# Redesigning a nanobody against a plasmid maintenance system killer protein

The target was the plasmid maintenance system killer protein from Terriglobus roseus.

Target sequence: MTWARLAINCAAAEQVNLSLTRVALHATVEGVIGSFRHAGLEKFFKSGSKAGIQPAHASRLELQLGVLNAAEGPEDMAVPGWKLHALQGKLRGHYAVSVNGNWRMVFAFDGTDAILVDYSDYH

Starting nanobody, numbered sequentially: QVQLQESGGGLVQAGGSLRLSCVASGRISSSSLMVWFRQAPGKERKFVAAIDRGRTSYAESVKGRFTISRDNAKNTVHLQMNSLKPEDTAVYYCHSRDSDSKQHYWGKGTQVTVSS

Here is the predicted structure of the unmutated complex.
Amino acid sequence: MTWARLAINCAAAEQVNLSLTRVALHATVEGVIGSFRHAGLEKFFKSGSKAGIQPAHASRLELQLGVLNAAEGPEDMAVPGWKLHALQGKLRGHYAVSVNGNWRMVFAFDGTDAILVDYSDYH
Amino acid sequence: QVQLQESGGGLVQAGGSLRLSCVASGRISSSSLMVWFRQAPGKERKFVAAIDRGRTSYAESVKGRFTISRDNAKNTVHLQMNSLKPEDTAVYYCHSRDSDSKQHYWGKGTQVTVSS
């Protein structure tokens, strides 16, 4: 009994939501990270392959890349615990967030698009 | 103080659908980033989806099944979850960073349970 009633309710909700999803997709744009400096990180972002990253960092990198992909500026990466900061010297105009220990995800913005995304060990 | 409140969770069979809502109790800038995370018992928090204005991002495991949307007039973000799987079982949390105040807000979460 309850299974059939649940299935009917889900089907009705799915049809309505599919229509709204199609309208919303016309009004929204999937985020695009414009470029990567780190090929292993790019492969992880695009395919989920952990071959070019430390596997222990995968959950954290997925979180940070997921937010970065929607971000329209570096302040969107100011999540508590990520230690967002601007870089100096050779990397002026870049920002970093902490991945784990000495590891950082590094990025810049070209307008609202994240670019030059890198993943490196700081000592 | 702004608070986020999630709703729409529940028990659903695999293949079913749920629609989550995240409502802010105060004013949040229309340009604020809104994020859904999920956490299963004993597991790390995982990214689900984010929306910043109209730009969206999805975890690979939910692409094509979940859709995030935002209604700025109602201070509400929705997560439409279709084709649900048992591995989607978790507490779902919404998070916002208000671009004007630079404050971070979290909800208390809503449970989603997908039975096989």
């Amino acid at each position: 009994m309850t299974w059939a009633r649940l299935a009917i309710n889900c089907a009705a909700a799915e049809q309505v939501n599919l229509s709204l999803t199609r309208v919303a997709l016309h009004a929204t744009v999937e985020g695009v990270i414009g470029s990567f400096r780190h090929a292993g990180l790019e492969k992880f972002f695009k395919s989920g392959s952990k071959a070019g990253i430390q596997p222990a960092h995968a959950s954290r990198l997925e979180l940070q890349l997921g937010v970065l992909n929607a971000a329209e500026g570096p302040e969107d990466m100011a999540v508590p615990g990520w230690k967002l900061h601007a870089l100096q010297g050779k990397l002026r105009g870049h920002y970093a967030v902490s991945v784990n220990g000495n590891w950082r995800m590094v990025f810049a913005f070209d307008g609202t698009d994240a670019i030059l995304v890198d993943y490196s060990d700081y000592h | 103080q702004v608070q986020l409140q999630e709703s729409g969770g529940g028990l659903v069979q695999a293949g079913g659908s749920l629609r989550l809502s995240c409502v802010a109790s105060g004013r949040i800038s229309s340009s604020s980033l809104m994020v859904w995370f999920r956490q299963a018992p004993g597991k790390e928090r995982k990214f689900v989806a984010a929306i910043d204005r109209g730009r969206t991002s999805y975890a690979e495991s939910v692409k094509g099944r979940f859709t995030i949307s935002r209604d700025n007039a109602k201070n509400t973000v929705h997560l439409q979850m279709n084709s649900l799987k048992p591995e989607d079982t978790a507490v779902y949390y919404c998070h916002s960073r208000d671009s004007d105040s630079k404050q971070h807000y979290w909800g208390k979460g809503t449970q989603v349970t997908v039975s096989s």

All structures and binding outcomes were computed, not measured.

## 1. G54P/S57N

In CDR2, binder G54 made a backbone hydrogen bond with target V29, while S57 hydrogen-bonded to target G66 and N69. The variant was predicted to perform far worse than the starting template. No reliable pose emerged. Proline cannot donate a backbone hydrogen bond and asparagine may have crowded the target helix, so either could have been responsible.

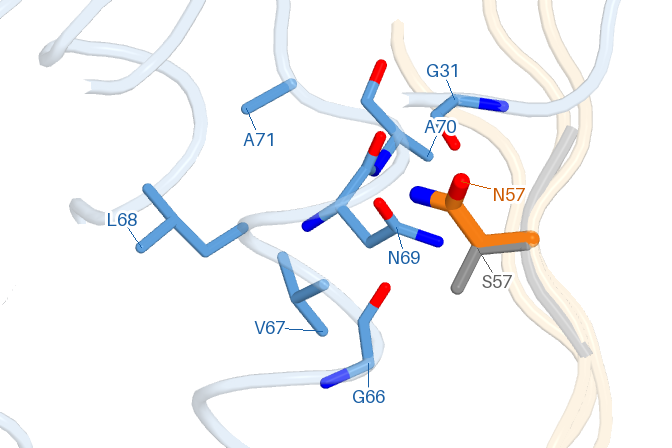
S57N overlaid on the template's pose near target G66, N69 and A70, with the old side chain gray, the new orange and target residues blue. These views use one predicted model apiece and draw its polar contacts as dashes; the text goes by what most predictions agree on, which may be fewer bonds.

## 2. D52S/H104V

Binder D52 bonded to target E72's backbone, close to the negative charges of E72 and D76. In CDR3, H104 bonded to target A78's backbone and touched P80. Modelling showed a large affinity gain, and this design became the template.

S52 hydrogen-bonded to target E72 and A70's backbone, while V104 kept only the P80 contact. Relief of charge repulsion probably helped, although neither substitution was tested alone.

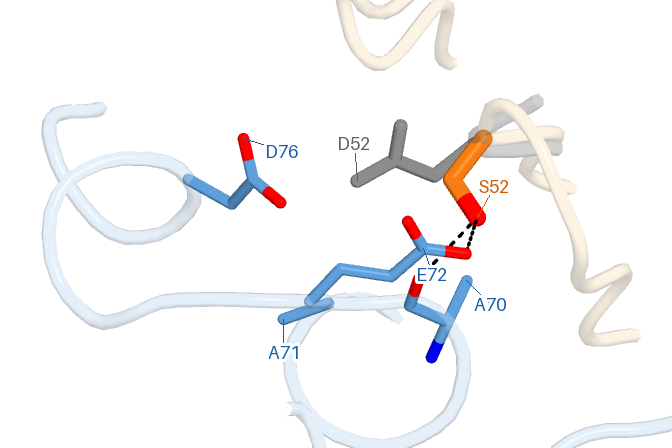
D52S beside target A70, E72 and D76.

## 3. T56Y

Binder T56 paired its backbone with those of target V29 and G31. With T56Y, the binder was expected to stick about as well as the template, which was kept. Tyrosine preserved the pairing and added packing against target T28, V29 and E30, suggesting that the backbone mattered most here.

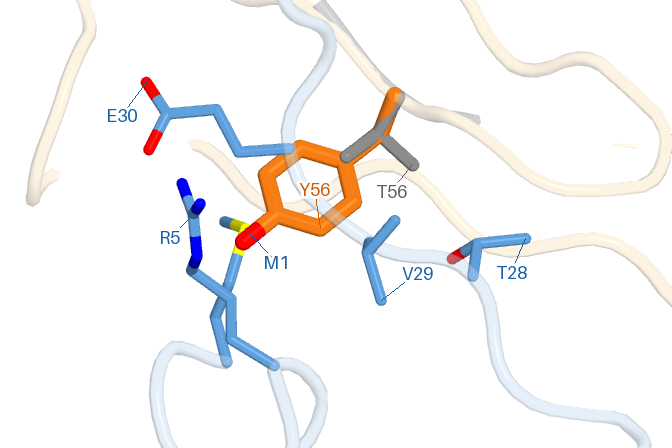
T56Y beside target T28, V29 and E30.

## 4. A50K/R97S

Binder A50 in CDR2 grazed target A70, while R97 in CDR3 touched target A78 and formed a salt bridge with E75. With this pair included, the binder was predicted to fall far short of the template. Its placement was uncertain. Lysine may not have fitted, and serine could not supply the salt bridge.

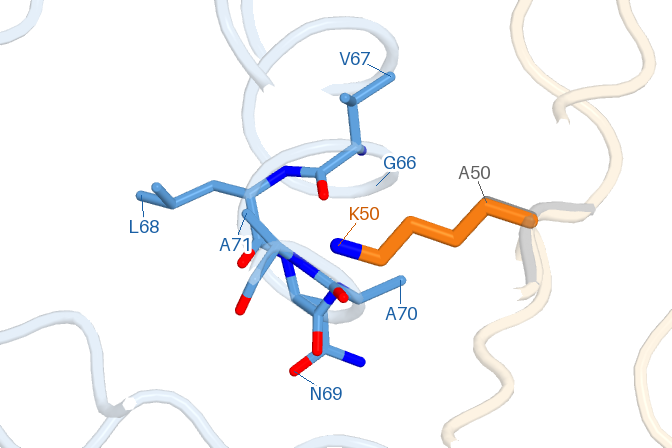
A50K overlaid on the template's pose near target V67 and A70.

## 5. R55H/S57A

In CDR2, binder R55 formed a salt bridge with target D113 and hydrogen bonds with A71 and T112; S57 bonded to target G66 and N69. In the prediction, the variant performed far worse than the template. It had no dependable pose, perhaps because both a positive charge and a hydroxyl were lost.

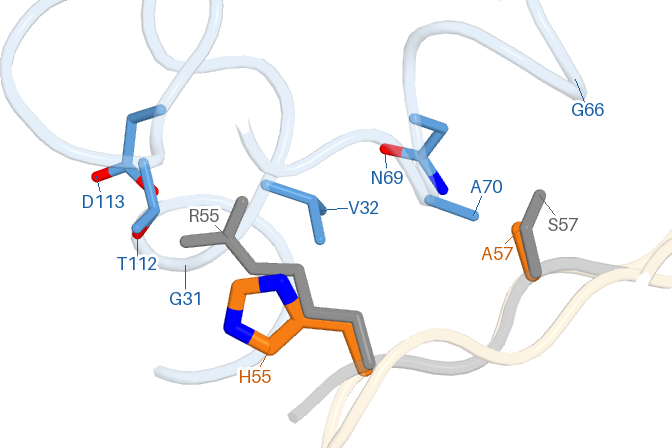
R55H/S57A near target G66, N69, T112 and D113.

## 6. L33K/G54H

Binder L33 in CDR1 rested against target A70 and D76, and G54's backbone bonded to target V29 and E72. The computed result was a large loss of affinity. Without a trustworthy pose, contacts could not explain it.

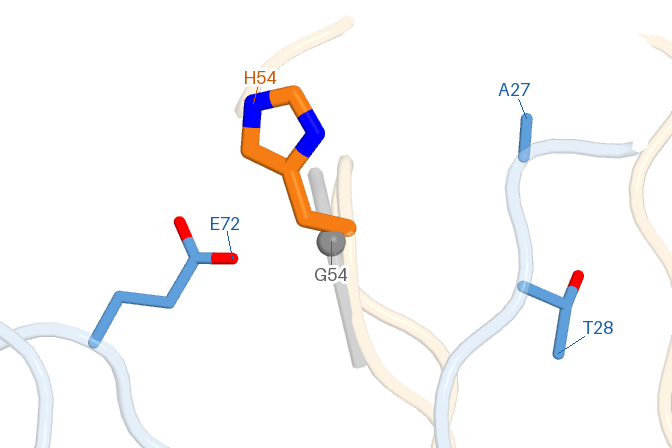
G54H near target A27, T28 and E72.

## 7. S57H/R97N

Binder S57 contacted target G66, N69 and A70, while R97 engaged target E75 and A78. This binder was expected to hold on far less well than the template. H57 reached target F45 and still bonded to N69, but lost the G66 bond and A70 contact. N97 bonded only to target E75's backbone. Losses at either site could have mattered.

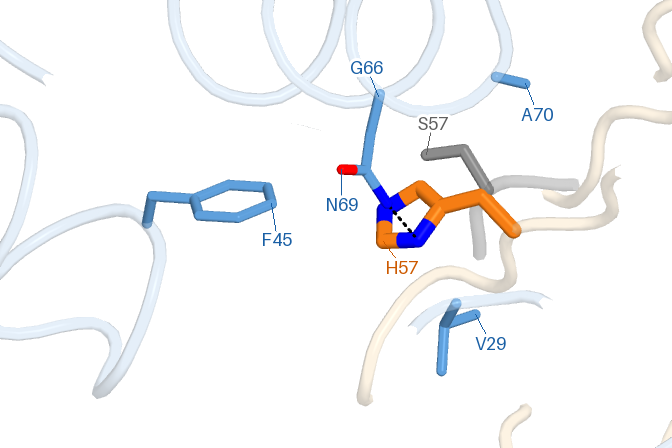
S57H beside target F45, G66 and N69.

## 8. R55I/R97G

Binder R55 and R97 formed salt bridges with target D113 and E75, respectively. Carrying both substitutions, the binder trailed the template by a wide predicted margin. No convincing complex emerged, plausibly because positive charges facing an acidic surface were removed.

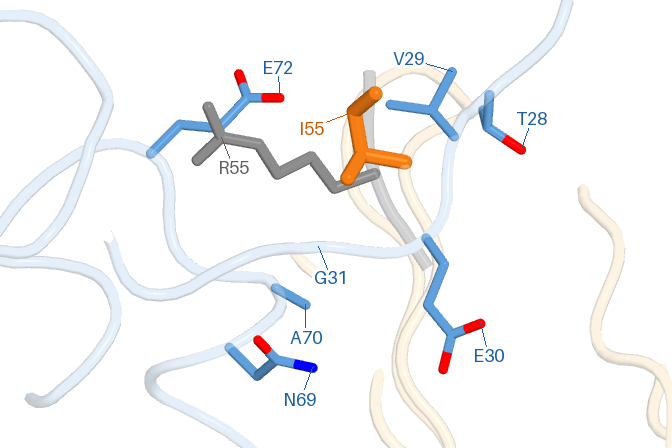
R55I overlaid on the template's pose near target G31, A70 and E72.

## 9. S52K/S57Y

Binder S52 hydrogen-bonded to target A70 and E72, and S57 to target G66 and N69. The modelled variant fared far worse than the template. Its pose was unresolved; the larger side chains may not have fitted where the serines sat.

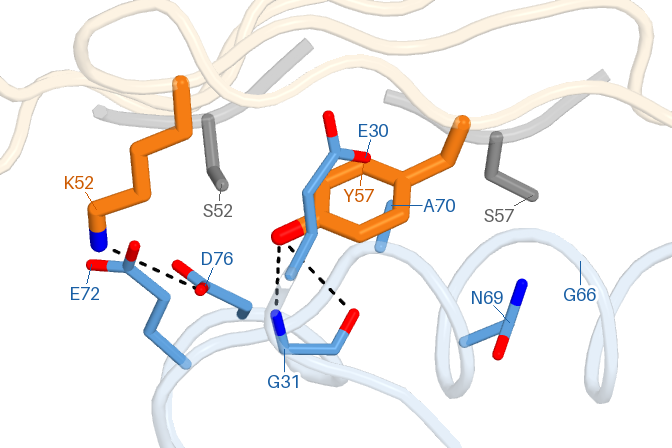
S52K/S57Y near target N69, A70, E72 and D76.

## 10. V35Y/G54R

Binder V35 in CDR1 only brushed target V67, while G54 bonded through its backbone to target V29 and E72. The prediction was a gain in affinity, making this the new template.

Y35 lay against target L63 and V67, which binder F37 stopped touching. R54 kept the backbone bonds and added a salt bridge with target E72. Elsewhere, framework E44 and K46 reached target S59 and E62, respectively. Fuller packing, charge pairing or both may have helped.

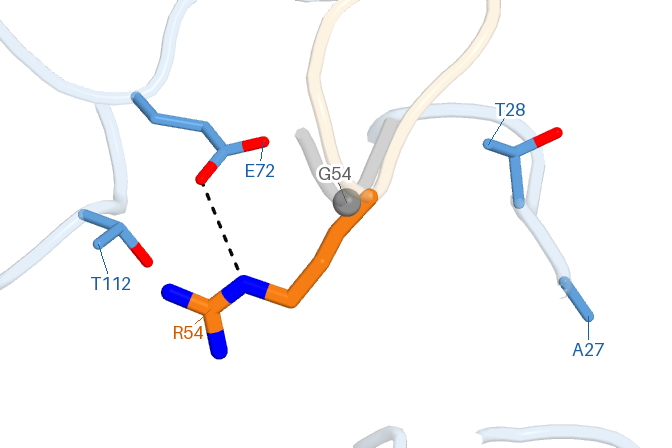
G54R near target T28, E72 and T112.

## 11. Y35K/T56F

Binder Y35 covered target L63 and V67, and T56 paired with the backbone of target V29 and G31. The binder bearing these substitutions was predicted to stick less well than the template. K35 lost target L63, and the framework contacts with target S59 and E62 disappeared. F56 kept its backbone bonds and added packing. Since tyrosine had been tolerated at 56, Y35K was the likelier cause.

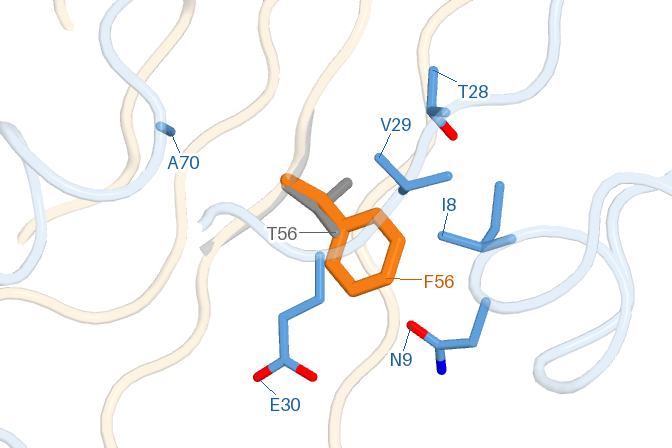
T56F near target N9, T28, V29 and E30, with the old binder overlaid on the new pose.

## 12. R54L/R55Q

Binder R54 and R55 formed salt bridges with target E72 and D113, respectively. With both replaced, the binder was expected to underperform the template severely. It could not be placed reliably, possibly because neutral side chains no longer complemented those acids.

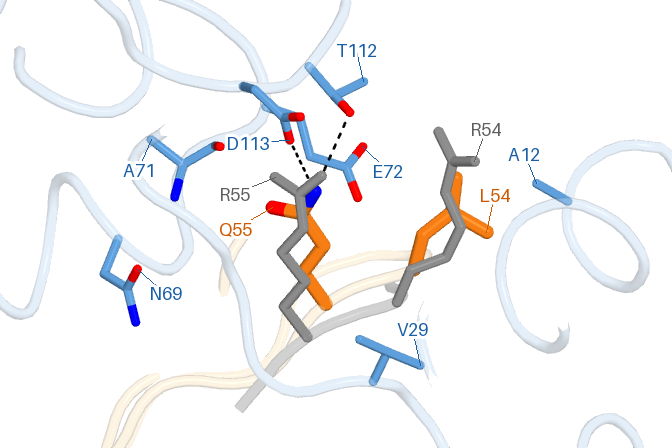
R54L/R55Q near target E72, T112 and D113.

## 13. Y35F/R55Q

Binder Y35 touched target L63 and V67, while R55 engaged target A71, T112 and D113. The variant's computed performance was far below the template's. F35 kept only the V67 contact. Q55 still bonded to target A71 and T112 but lacked the D113 salt bridge. That suggested the charge mattered, though reduced packing could also have contributed.

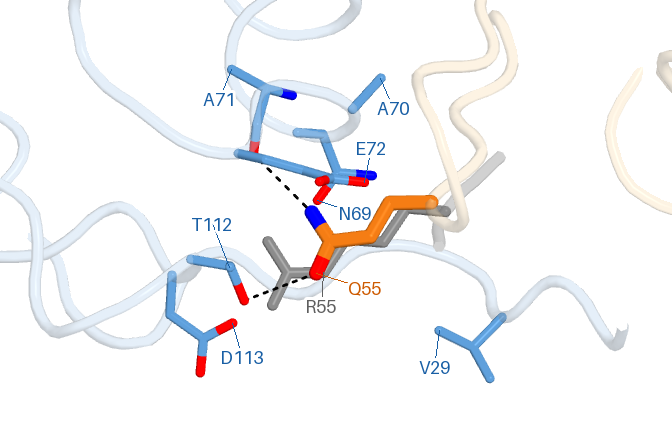
R55Q beside target A71, T112 and D113.

## 14. S52D/R97Y

Binder S52 bonded to target A70 and E72; in this template, R97 touched only target A78. Predicted affinity dropped sharply. No credible pose was found. Aspartate probably restored the repulsion from target E72 and D76, but tyrosine's share was unknown.

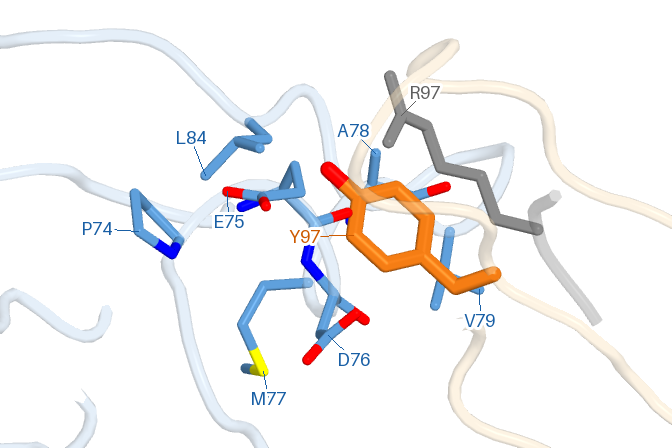
R97Y overlaid on the template's pose near target E75, D76 and A78.

## 15. R53Y

In CDR2, binder R53 contacted target E72 through its own backbone. The binder bearing R53Y was modelled to hold about as well as the template, which was retained. Tyrosine kept that bond and touched target H26, suggesting that this arginine's charge was dispensable.

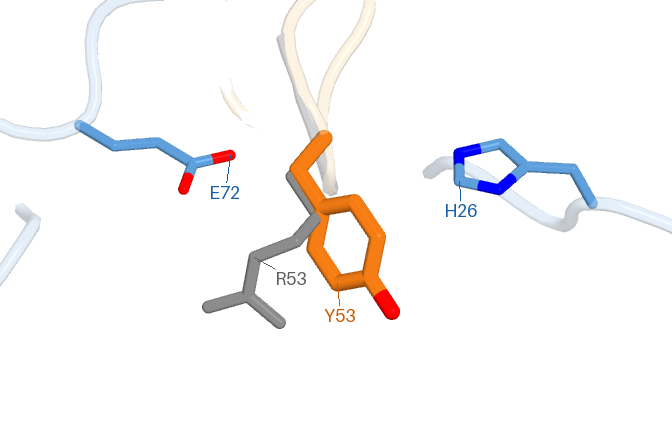
R53Y beside target H26 and E72.

## 16. R55K

Binder R55 lay against target G31 and A70, bonded to A71 and T112, and paired with D113. With R55K included, the binder was predicted to outbind the template, and it took over that role. Lysine kept the salt bridge and the bonds to the target backbone, gave up the bond to T112's side chain and added contact with E72. Its slimmer charged tip may have fitted better.

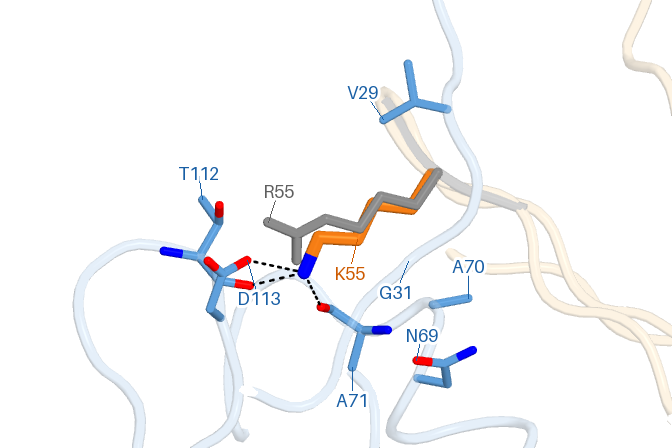
R55K beside target A71, T112 and D113.

## 17. S52Y/K55N

Binder S52 bonded to target A70 and E72, and K55 paired with target D113. The variant was predicted to do far worse than the template. Its binding mode was unclear; crowding at 52 and lost charge at 55 were both plausible causes.

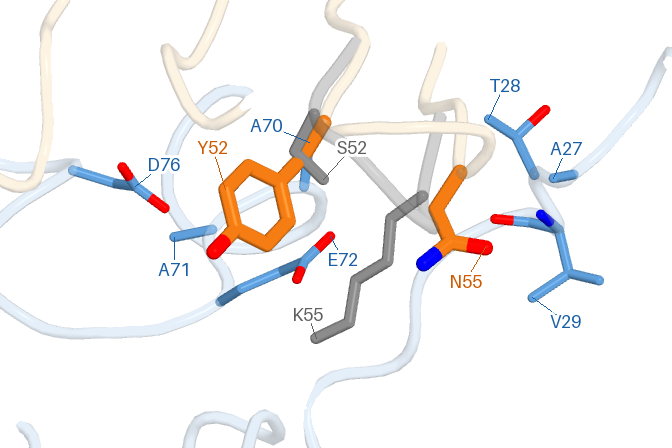
S52Y/K55N overlaid on the template's pose near target A70, E72 and D76.

## The best design and what the predictions favored

The best design carried V35Y/D52S/G54R/R55K/H104V. It had a confidently modelled interface and was predicted to bind far better than the starting nanobody.

Final sequence: QVQLQESGGGLVQAGGSLRLSCVASGRISSSSLMYWFRQAPGKERKFVAAISRRKTSYAESVKGRFTISRDNAKNTVHLQMNSLKPEDTAVYYCHSRDSDSKQVYWGKGTQVTVSS

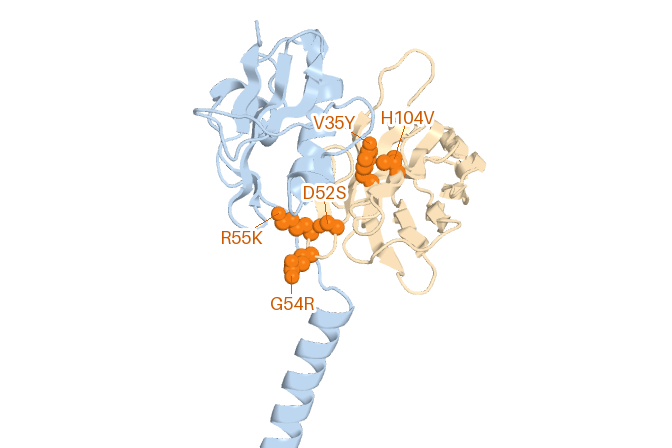
The final complex, with the target pale blue, the binder pale orange and the substituted side chains as orange spheres.

CDR2 carried much of the interface. The predictions favored a positive side chain at binder position 55 facing target D113, and lysine over arginine was the only improvement isolated to a single substitution. Paired substitutions supported, less directly, a small neutral serine at 52, arginine at 54 facing target E72, and serine at 57 against the target helix. Binder positions 53 and 56 bonded through their backbones and accepted tyrosine without benefit.

Around this core, the favored design covered target L63 and V67 with aromatic Y35 and F47, set hydrophobic L33 against target A70, and placed V104 and W106 against target P80. It also kept R97 beside target E75 and A78.

The predictions argued against acid or bulk at binder position 52, neutral residues at 55, lysine at 33, 35 or 50, and replacing S57 or R97, although each of these warnings came from designs with a second substitution.